Interviewer: The target is a bacterial DUF4440 domain-containing protein: MTDSIDVYDAIVAADEKFMSTFSQGDAQGIAALYTEKGQFLPPNGDFVMGREAIQATFQAFMDMGIKVIKLEALEVEGYGDTASEVGRYILEGEGGKVLDKGKFLVIWKKEVGQWKLHRDMINTSMPAPE

The starting minibinder has 75 residues: MKEVKREMRKAVEEQMKRVKGELDFLFQLLANIYIRELNENPGMSEEERRALLEEYLKILEKVVNRWFKMVAEWQ

In silico complex, binder last:
């Protein structure tokens, strides 16, 4: 009980740090929230591996006009220094316009007392436009 | 000498495949955002549609240029 609630709260706090870091336009800070060998796994593309590629990817999100990433944790399960999270995301542009939305699965690793994203998979729920 | 040249070409090919794989998602996301904008605004004039295309192309160029610059700095 207590351990499950603690890991849930810790992962929600890590999500909040992710969201605030993105809103600040800090792509380097986003990449630092991943483990050194972290991976971002988007749809319609190959693996984005390591902090340098992840930083470039999130900088590209910002360059595209994405202003806000909203994350909602739906399920968190802890296994010691590893945790899994299932959730929903929304990418918003200027004025709160929804640019993309979907679901995600993240494997977290706890390194030196800090939860970091190790594997971050997203899957859009929006059909490709015609 | 032939072996070395073959290994050089293979290394370039592998790097280009990786770069393409990493950029494909970004390209599709950007295109989908702008195609949806067109679809949601069917009353746009031809001038407005051309302005939207020019905006898309400028952002695409910015994303590509910055991506390669950042990756080159970290290698």
């Amino acid at each position: 009980m207590t351990d499950s609630i603690d890991v849930y709260d810790a992962i929600v706090a890590a999500d909040e740090k992710f969201m605030s870091t993105f809103s600040q336009g800090d792509a380097q800070g986003i990449a630092a929230l991943y483990t050194e060998k972290g991976q971002f796994l988007p749809p319609n593309g190959d693996f984005v591996m390591g902090r340098e590629a992840i930083q470039a990817t999130f900088q590209a999100f910002m360059d595209m006009g994405i202003k806000v990433i909203k994350l909602e944790a739906l399920e968190v399960e802890g296994y010691g220094d590893t945790a899994s999270e299932v959730g929903r995301y929304i990418l918003e542009g200027e004025g709160g316009k929804v640019l993309d939305k979907g679901k995600f699965l993240v494997i977290w690793k706890k390194e030196v007392g800090q939860w970091k994203l190790h594997r971050d998979m997203i899957n859009t729920s929006m059909p490709a436009p015609e | 000498m032939k072996e070395v040249k073959r290994e050089m070409r293979k290394a370039v090919e592998e790097q280009m495949k990786r770069v393409k794989g990493e950029l494909d998602f970004l390209f599709q996301l950007l295109a989908n955002i702008y195609i949806r904008e067109l679809n949601e605004n069917p009353g746009m004039s031809e001038e407005e549609r051309r302005a939207l295309l020019e905006e898309y192309l400028k952002i695409l160029e910015k994303v590509v240029n910055r991506w390669f610059k950042m990756v080159a700095e970290w290698q």

How does it sit?

Designer: Binder helix 2 lays F25, L26 and L29 around target F61, while its R36 reaches the target's M126–P129 loop. Helix 3 follows the target helix from E52 to M64. All structures and binding changes here are computed predictions, not measurements.

Interviewer: What do L26→V, R36→I and Q75→V do together?

Designer: They are expected to reduce affinity greatly. Binder L26 originally meets target A60, F61 and M64, R36 hydrogen-bonds to target P127's backbone, and terminal Q75 grazes the surface. The candidate cannot be placed reliably, so the cause is unclear.

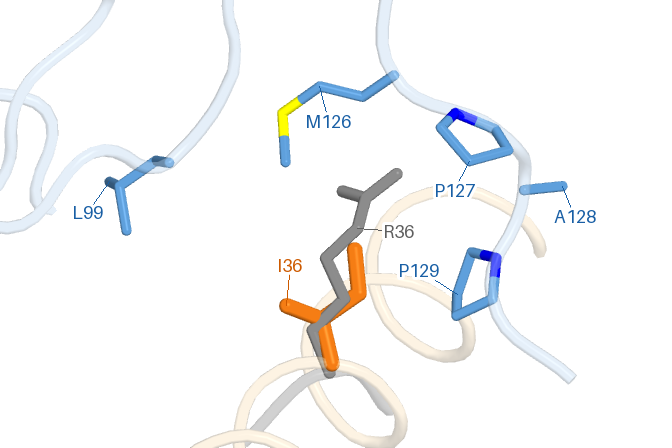
R36→I overlaid on the earlier pose, old side chain gray and new orange, with target L99 and M126–P129 blue. Throughout, dashed lines are the polar contacts of just the one model drawn; a bond that most other predictions lack is treated as absent in the text.

Interviewer: And W67→Y, in helix 3?

Designer: That is predicted to stabilize the complex, making this candidate the incumbent, our best so far. Both rings rest against target A56. Tyrosine may fit more comfortably, though the contacts don't explain the gain.

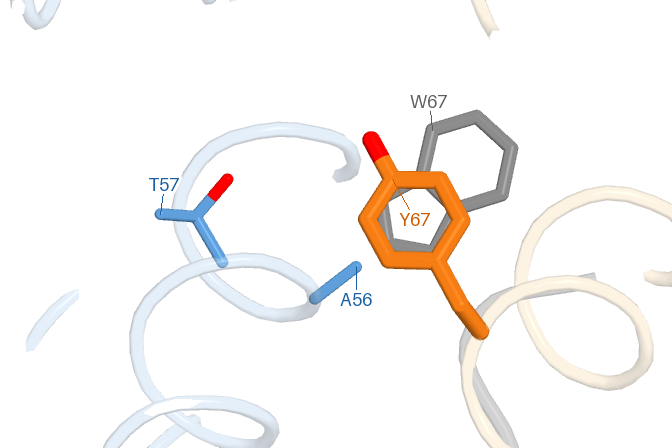
W67→Y beside target A56 and T57.

Interviewer: What about R36→Y, in helix 2?

Designer: A large reduction in affinity is expected. Tyrosine keeps target M126 but loses P129 and the hydrogen bond to P127. Arginine's flexible reach and hydrogen-bond donors probably suit this loop better.

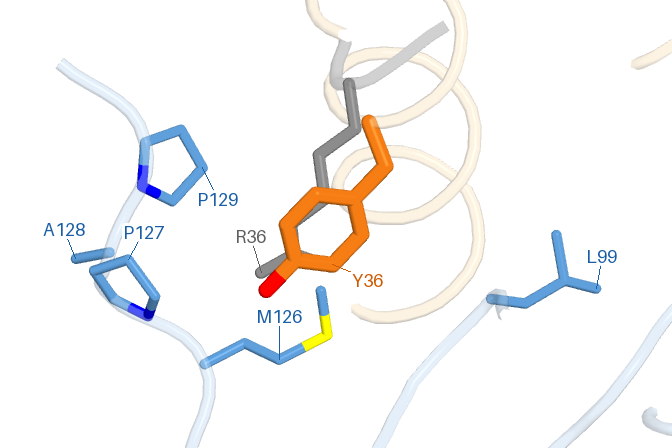
R36→Y near target L99 and M126–P129.

Interviewer: How do R18→H, L29→A and R66→D fare?

Designer: They are predicted to destabilize the complex severely, leaving no dependable pose. Binder R18, in helix 1, only skims the target. Alanine could forfeit L29's packing against target F61, M64 and D100, while aspartate could repel target D63, R66's salt-bridge partner. Neither effect is isolated.

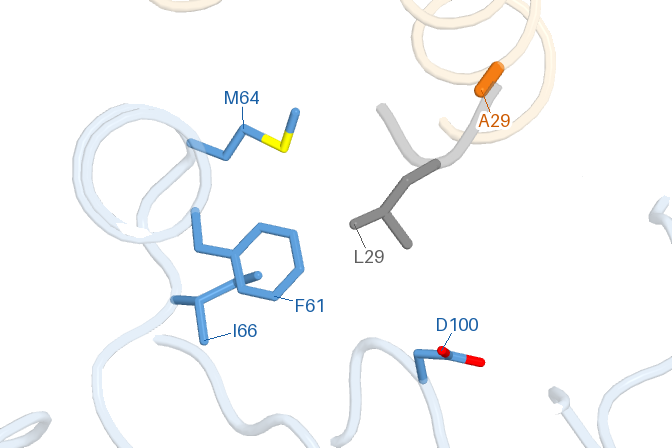
L29→A overlaid on the earlier pose, near target F61, M64, I66 and D100.

Interviewer: What happens with L26→P, in helix 2?

Designer: It is expected to enhance affinity and is carried forward. Proline keeps target A60 and F61, exchanging M64 for T57. Binder K5 and R9 gain hydrogen bonds to the target's tail, while G21 and F25 lose theirs to target D46 and N44. Proline's rigid ring may reseat the helix.

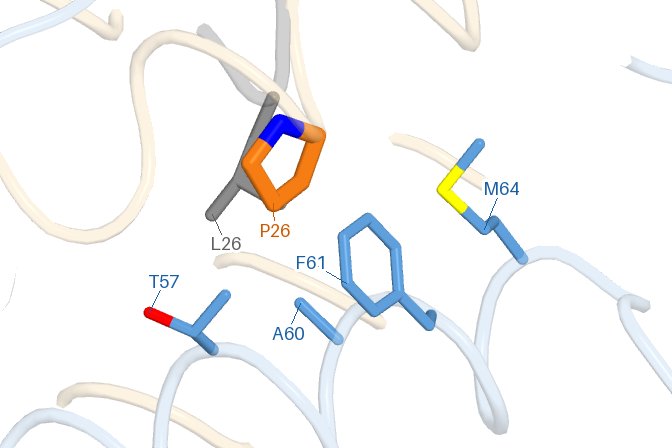
L26→P among target T57, A60, F61 and M64.

Interviewer: And G21→Y, D24→N and I33→W, along that helix?

Designer: Predicted affinity falls sharply. Binder Y21 meets target D46, N24 hydrogen-bonds to target N44, and W33 retains target L99, but the K5 and R9 bonds disappear. The added bulk may shift the binder.

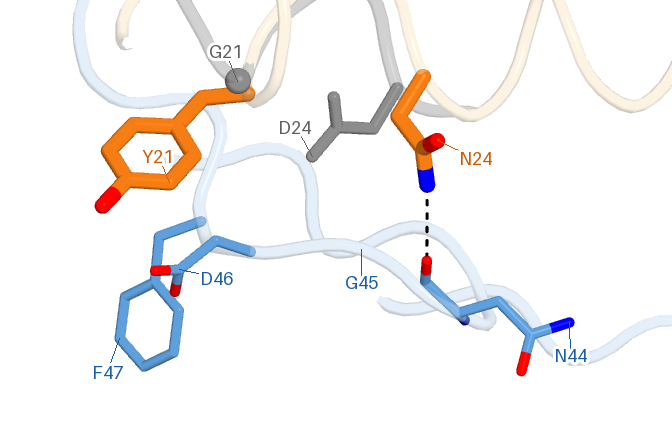
D24→N and G21→Y beside target N44–F47.

Interviewer: What does Y67→V do?

Designer: It is predicted to destabilize the complex greatly. Valine loses target A56, and binder R66 stops packing against target D63. A short, branched side chain apparently cannot span the gap that either aromatic ring fills.

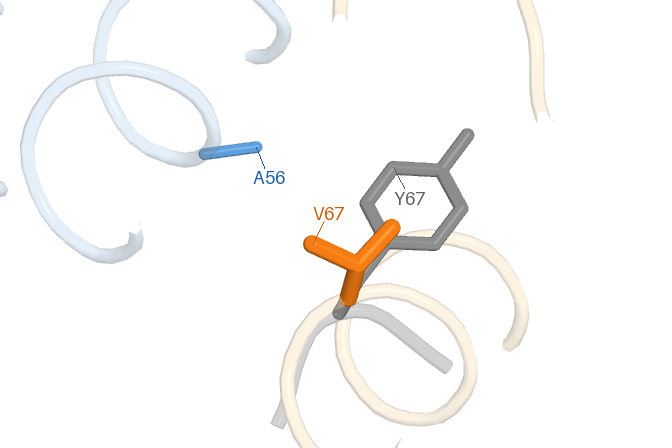
Y67→V near target A56.

Interviewer: And K5→N, in helix 1?

Designer: Expected affinity is essentially unchanged, so the incumbent stays. Asparagine also hydrogen-bonds to target E130's backbone, suggesting that lysine's charge is dispensable.

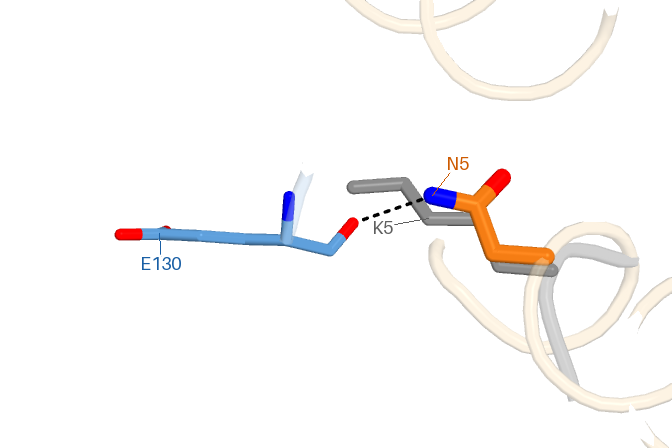
K5→N beside target E130.

Interviewer: How about I33→N, in helix 2?

Designer: This mutation is expected to reduce affinity. Asparagine still touches target L99, but a polar amide is probably a poorer partner for that hydrophobic side chain.

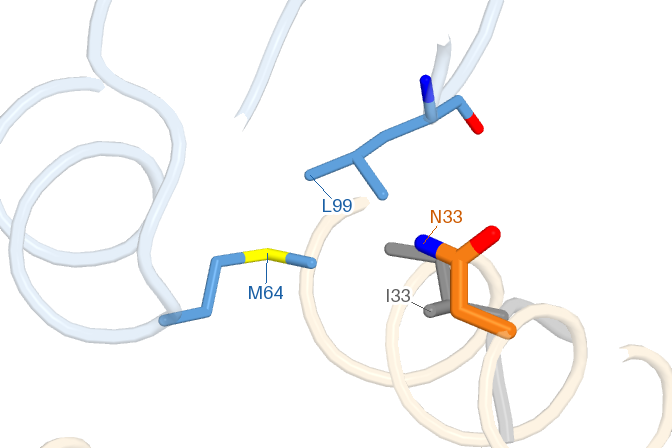
I33→N near target M64 and L99.

Interviewer: What comes of D24→E, I59→T and W74→M?

Designer: The complex is predicted to be about as stable, and none is kept. Binder E24 adds a hydrogen bond to target D46's backbone, while T59 and M74 retain target M64 and E52, respectively. The mutations may be neutral or offset one another.

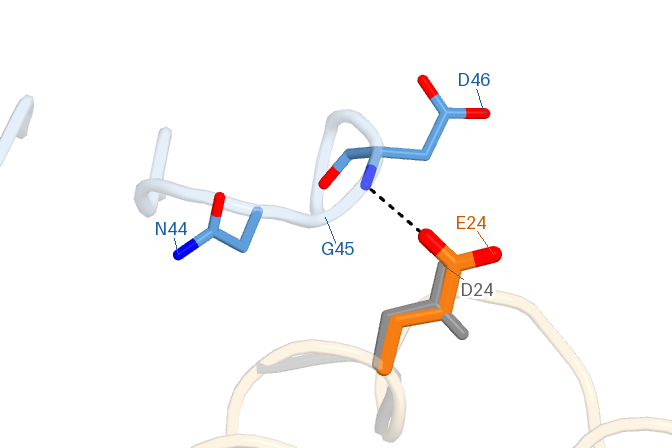
D24→E beside target N44, G45 and D46.

Interviewer: And I59→W, Y67→I and M70→N, all in helix 3?

Designer: Strong destabilization is predicted. Binder W59 reaches target D63 as well as M64, but I67 loses target A56, and N70 gives up methionine's packing against target Q55, A56 and Q59. Those losses plausibly outweigh the addition.

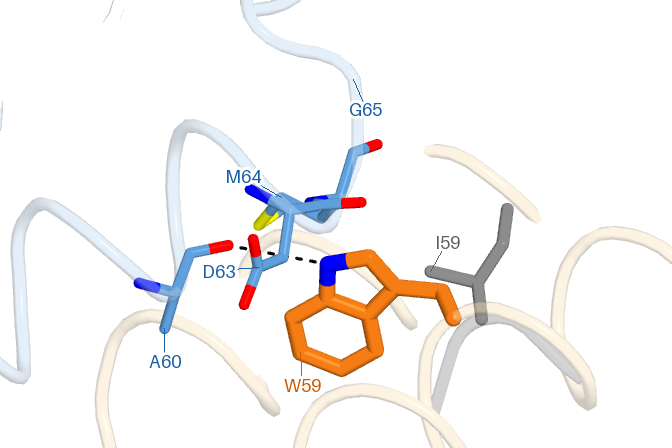
I59→W near target A60, D63, M64 and G65.

Interviewer: What about F27→I, N32→D and I59→A?

Designer: Together they are expected to reduce affinity. Binder position 27 has no lasting contact either way, and 32 stays against target P129. Alanine no longer reaches target M64, a possible cause, though the new charge could also matter.

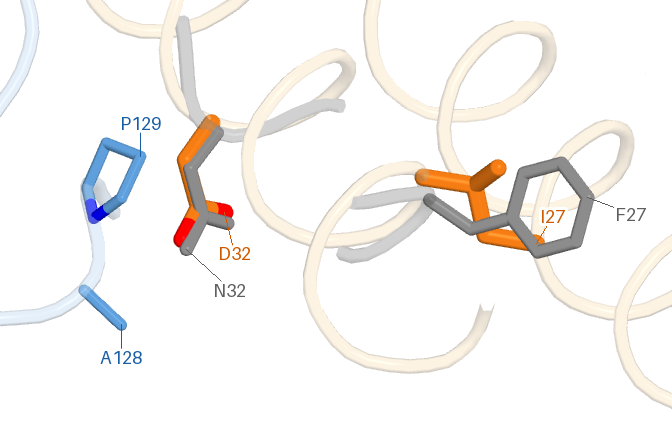
N32→D and F27→I with target A128 and P129.

Interviewer: How does the candidate with L23→P, N32→M and W74→Y do?

Designer: It is predicted to destabilize the complex substantially. In the incumbent, L23 brushes the target helix, N32 meets target P129, and W74 meets target E52. Proline might distort helix 2, but the new arrangement is too uncertain to interpret.

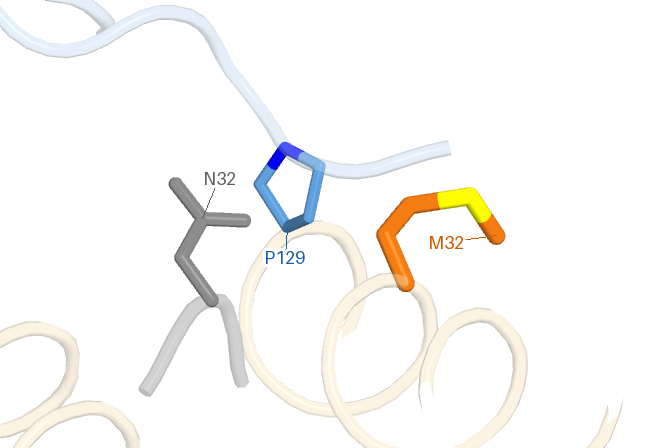
N32→M overlaid on the earlier pose, beside target P129.

Interviewer: And G21→P, D24→E and F27→L, in helix 2?

Designer: These are expected to enhance affinity, and all enter the incumbent. Where glycine hardly reaches target D46, proline nestles against D46 and F47. Binder E24 keeps target G45 and bonds to D46's backbone, while L27 stays off the interface. A closer fit to this loop may help, but no single mutation can take credit.

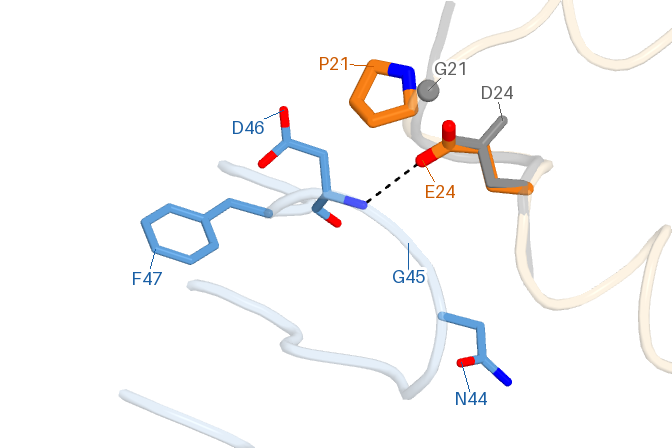
D24→E and G21→P beside target N44–F47.

Interviewer: What follows from F25→V, I33→F and R36→M?

Designer: Reduced affinity is expected. Binder F33 adds target M64 and I66, but V25 keeps only target P42, losing P43, F61 and I122. Methionine also drops the bond to target P127. The extra packing apparently cannot compensate.

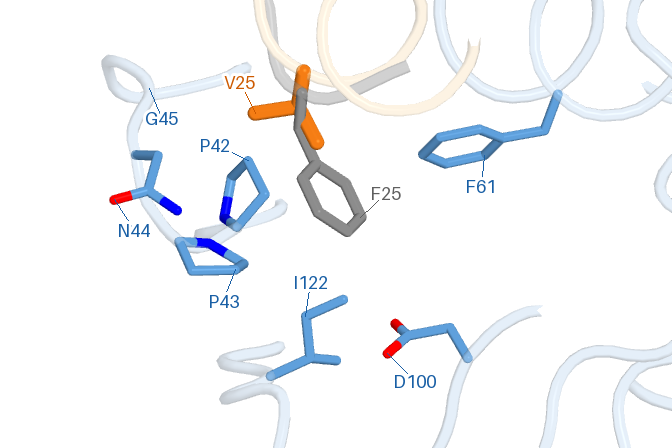
F25→V near target P42, P43, F61 and I122.

Interviewer: And W74→R, in the binder's tail?

Designer: Predicted stability is much the same, so tryptophan stays. Arginine loses target A53 and A56 but keeps E52 and hydrogen-bonds to its backbone, perhaps an even trade.

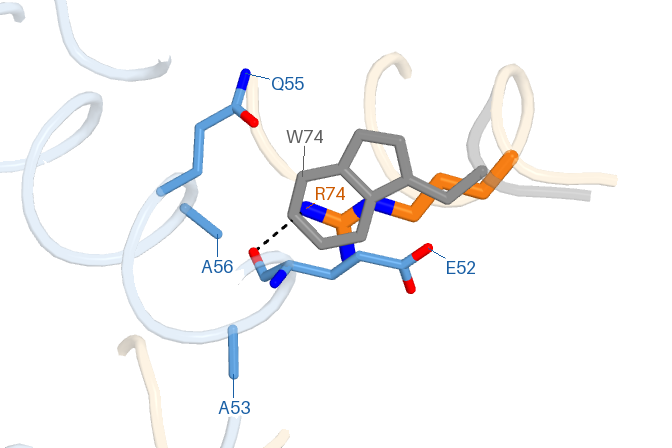
W74→R near target E52, A53, Q55 and A56.

Interviewer: Which candidate is best overall?

Designer: The one carrying G21→P, D24→E, L26→P, F27→L and W67→Y, which together are expected to enhance affinity greatly over the start: MKEVKREMRKAVEEQMKRVKPELEFPLQLLANIYIRELNENPGMSEEERRALLEEYLKILEKVVNRYFKMVAEWQ

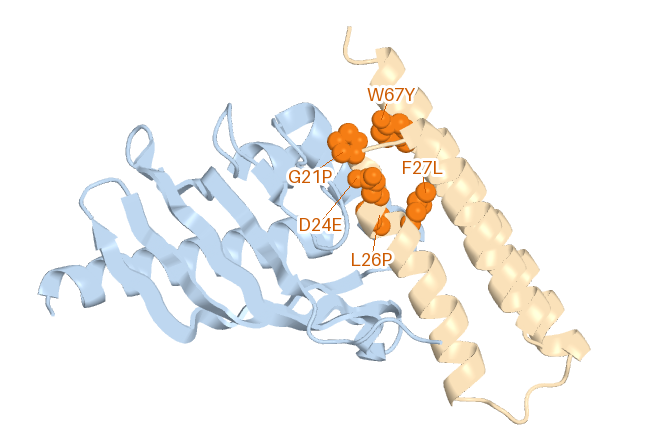
The final complex, target pale blue and binder pale orange, with side chains that differ from the start as orange spheres.

Interviewer: What does this target want from a binder?

Designer: In helix 2, the predictions favor aromatic F25 against target P42, P43, F61 and I122, compact P26 against the target helix, and P21 with E24 along the target's G45–F47 loop. They also favor hydrophobic L29 and I33 against target M64 and L99, and R36 bonding to target P127. In helix 3, they favor Y67 over target A56, supported by M70, with positive R66 opposite target D63. Support is clearest at binder positions 26, 33, 36 and 67, which are each changed alone, while 5 and 74 tolerate some variation.

The predictions discourage short branched residues at 67, tyrosine at 36 and asparagine at 33. Less certainly, they argue against shrinking 25 or 29, putting proline at 23, or making 66 acidic.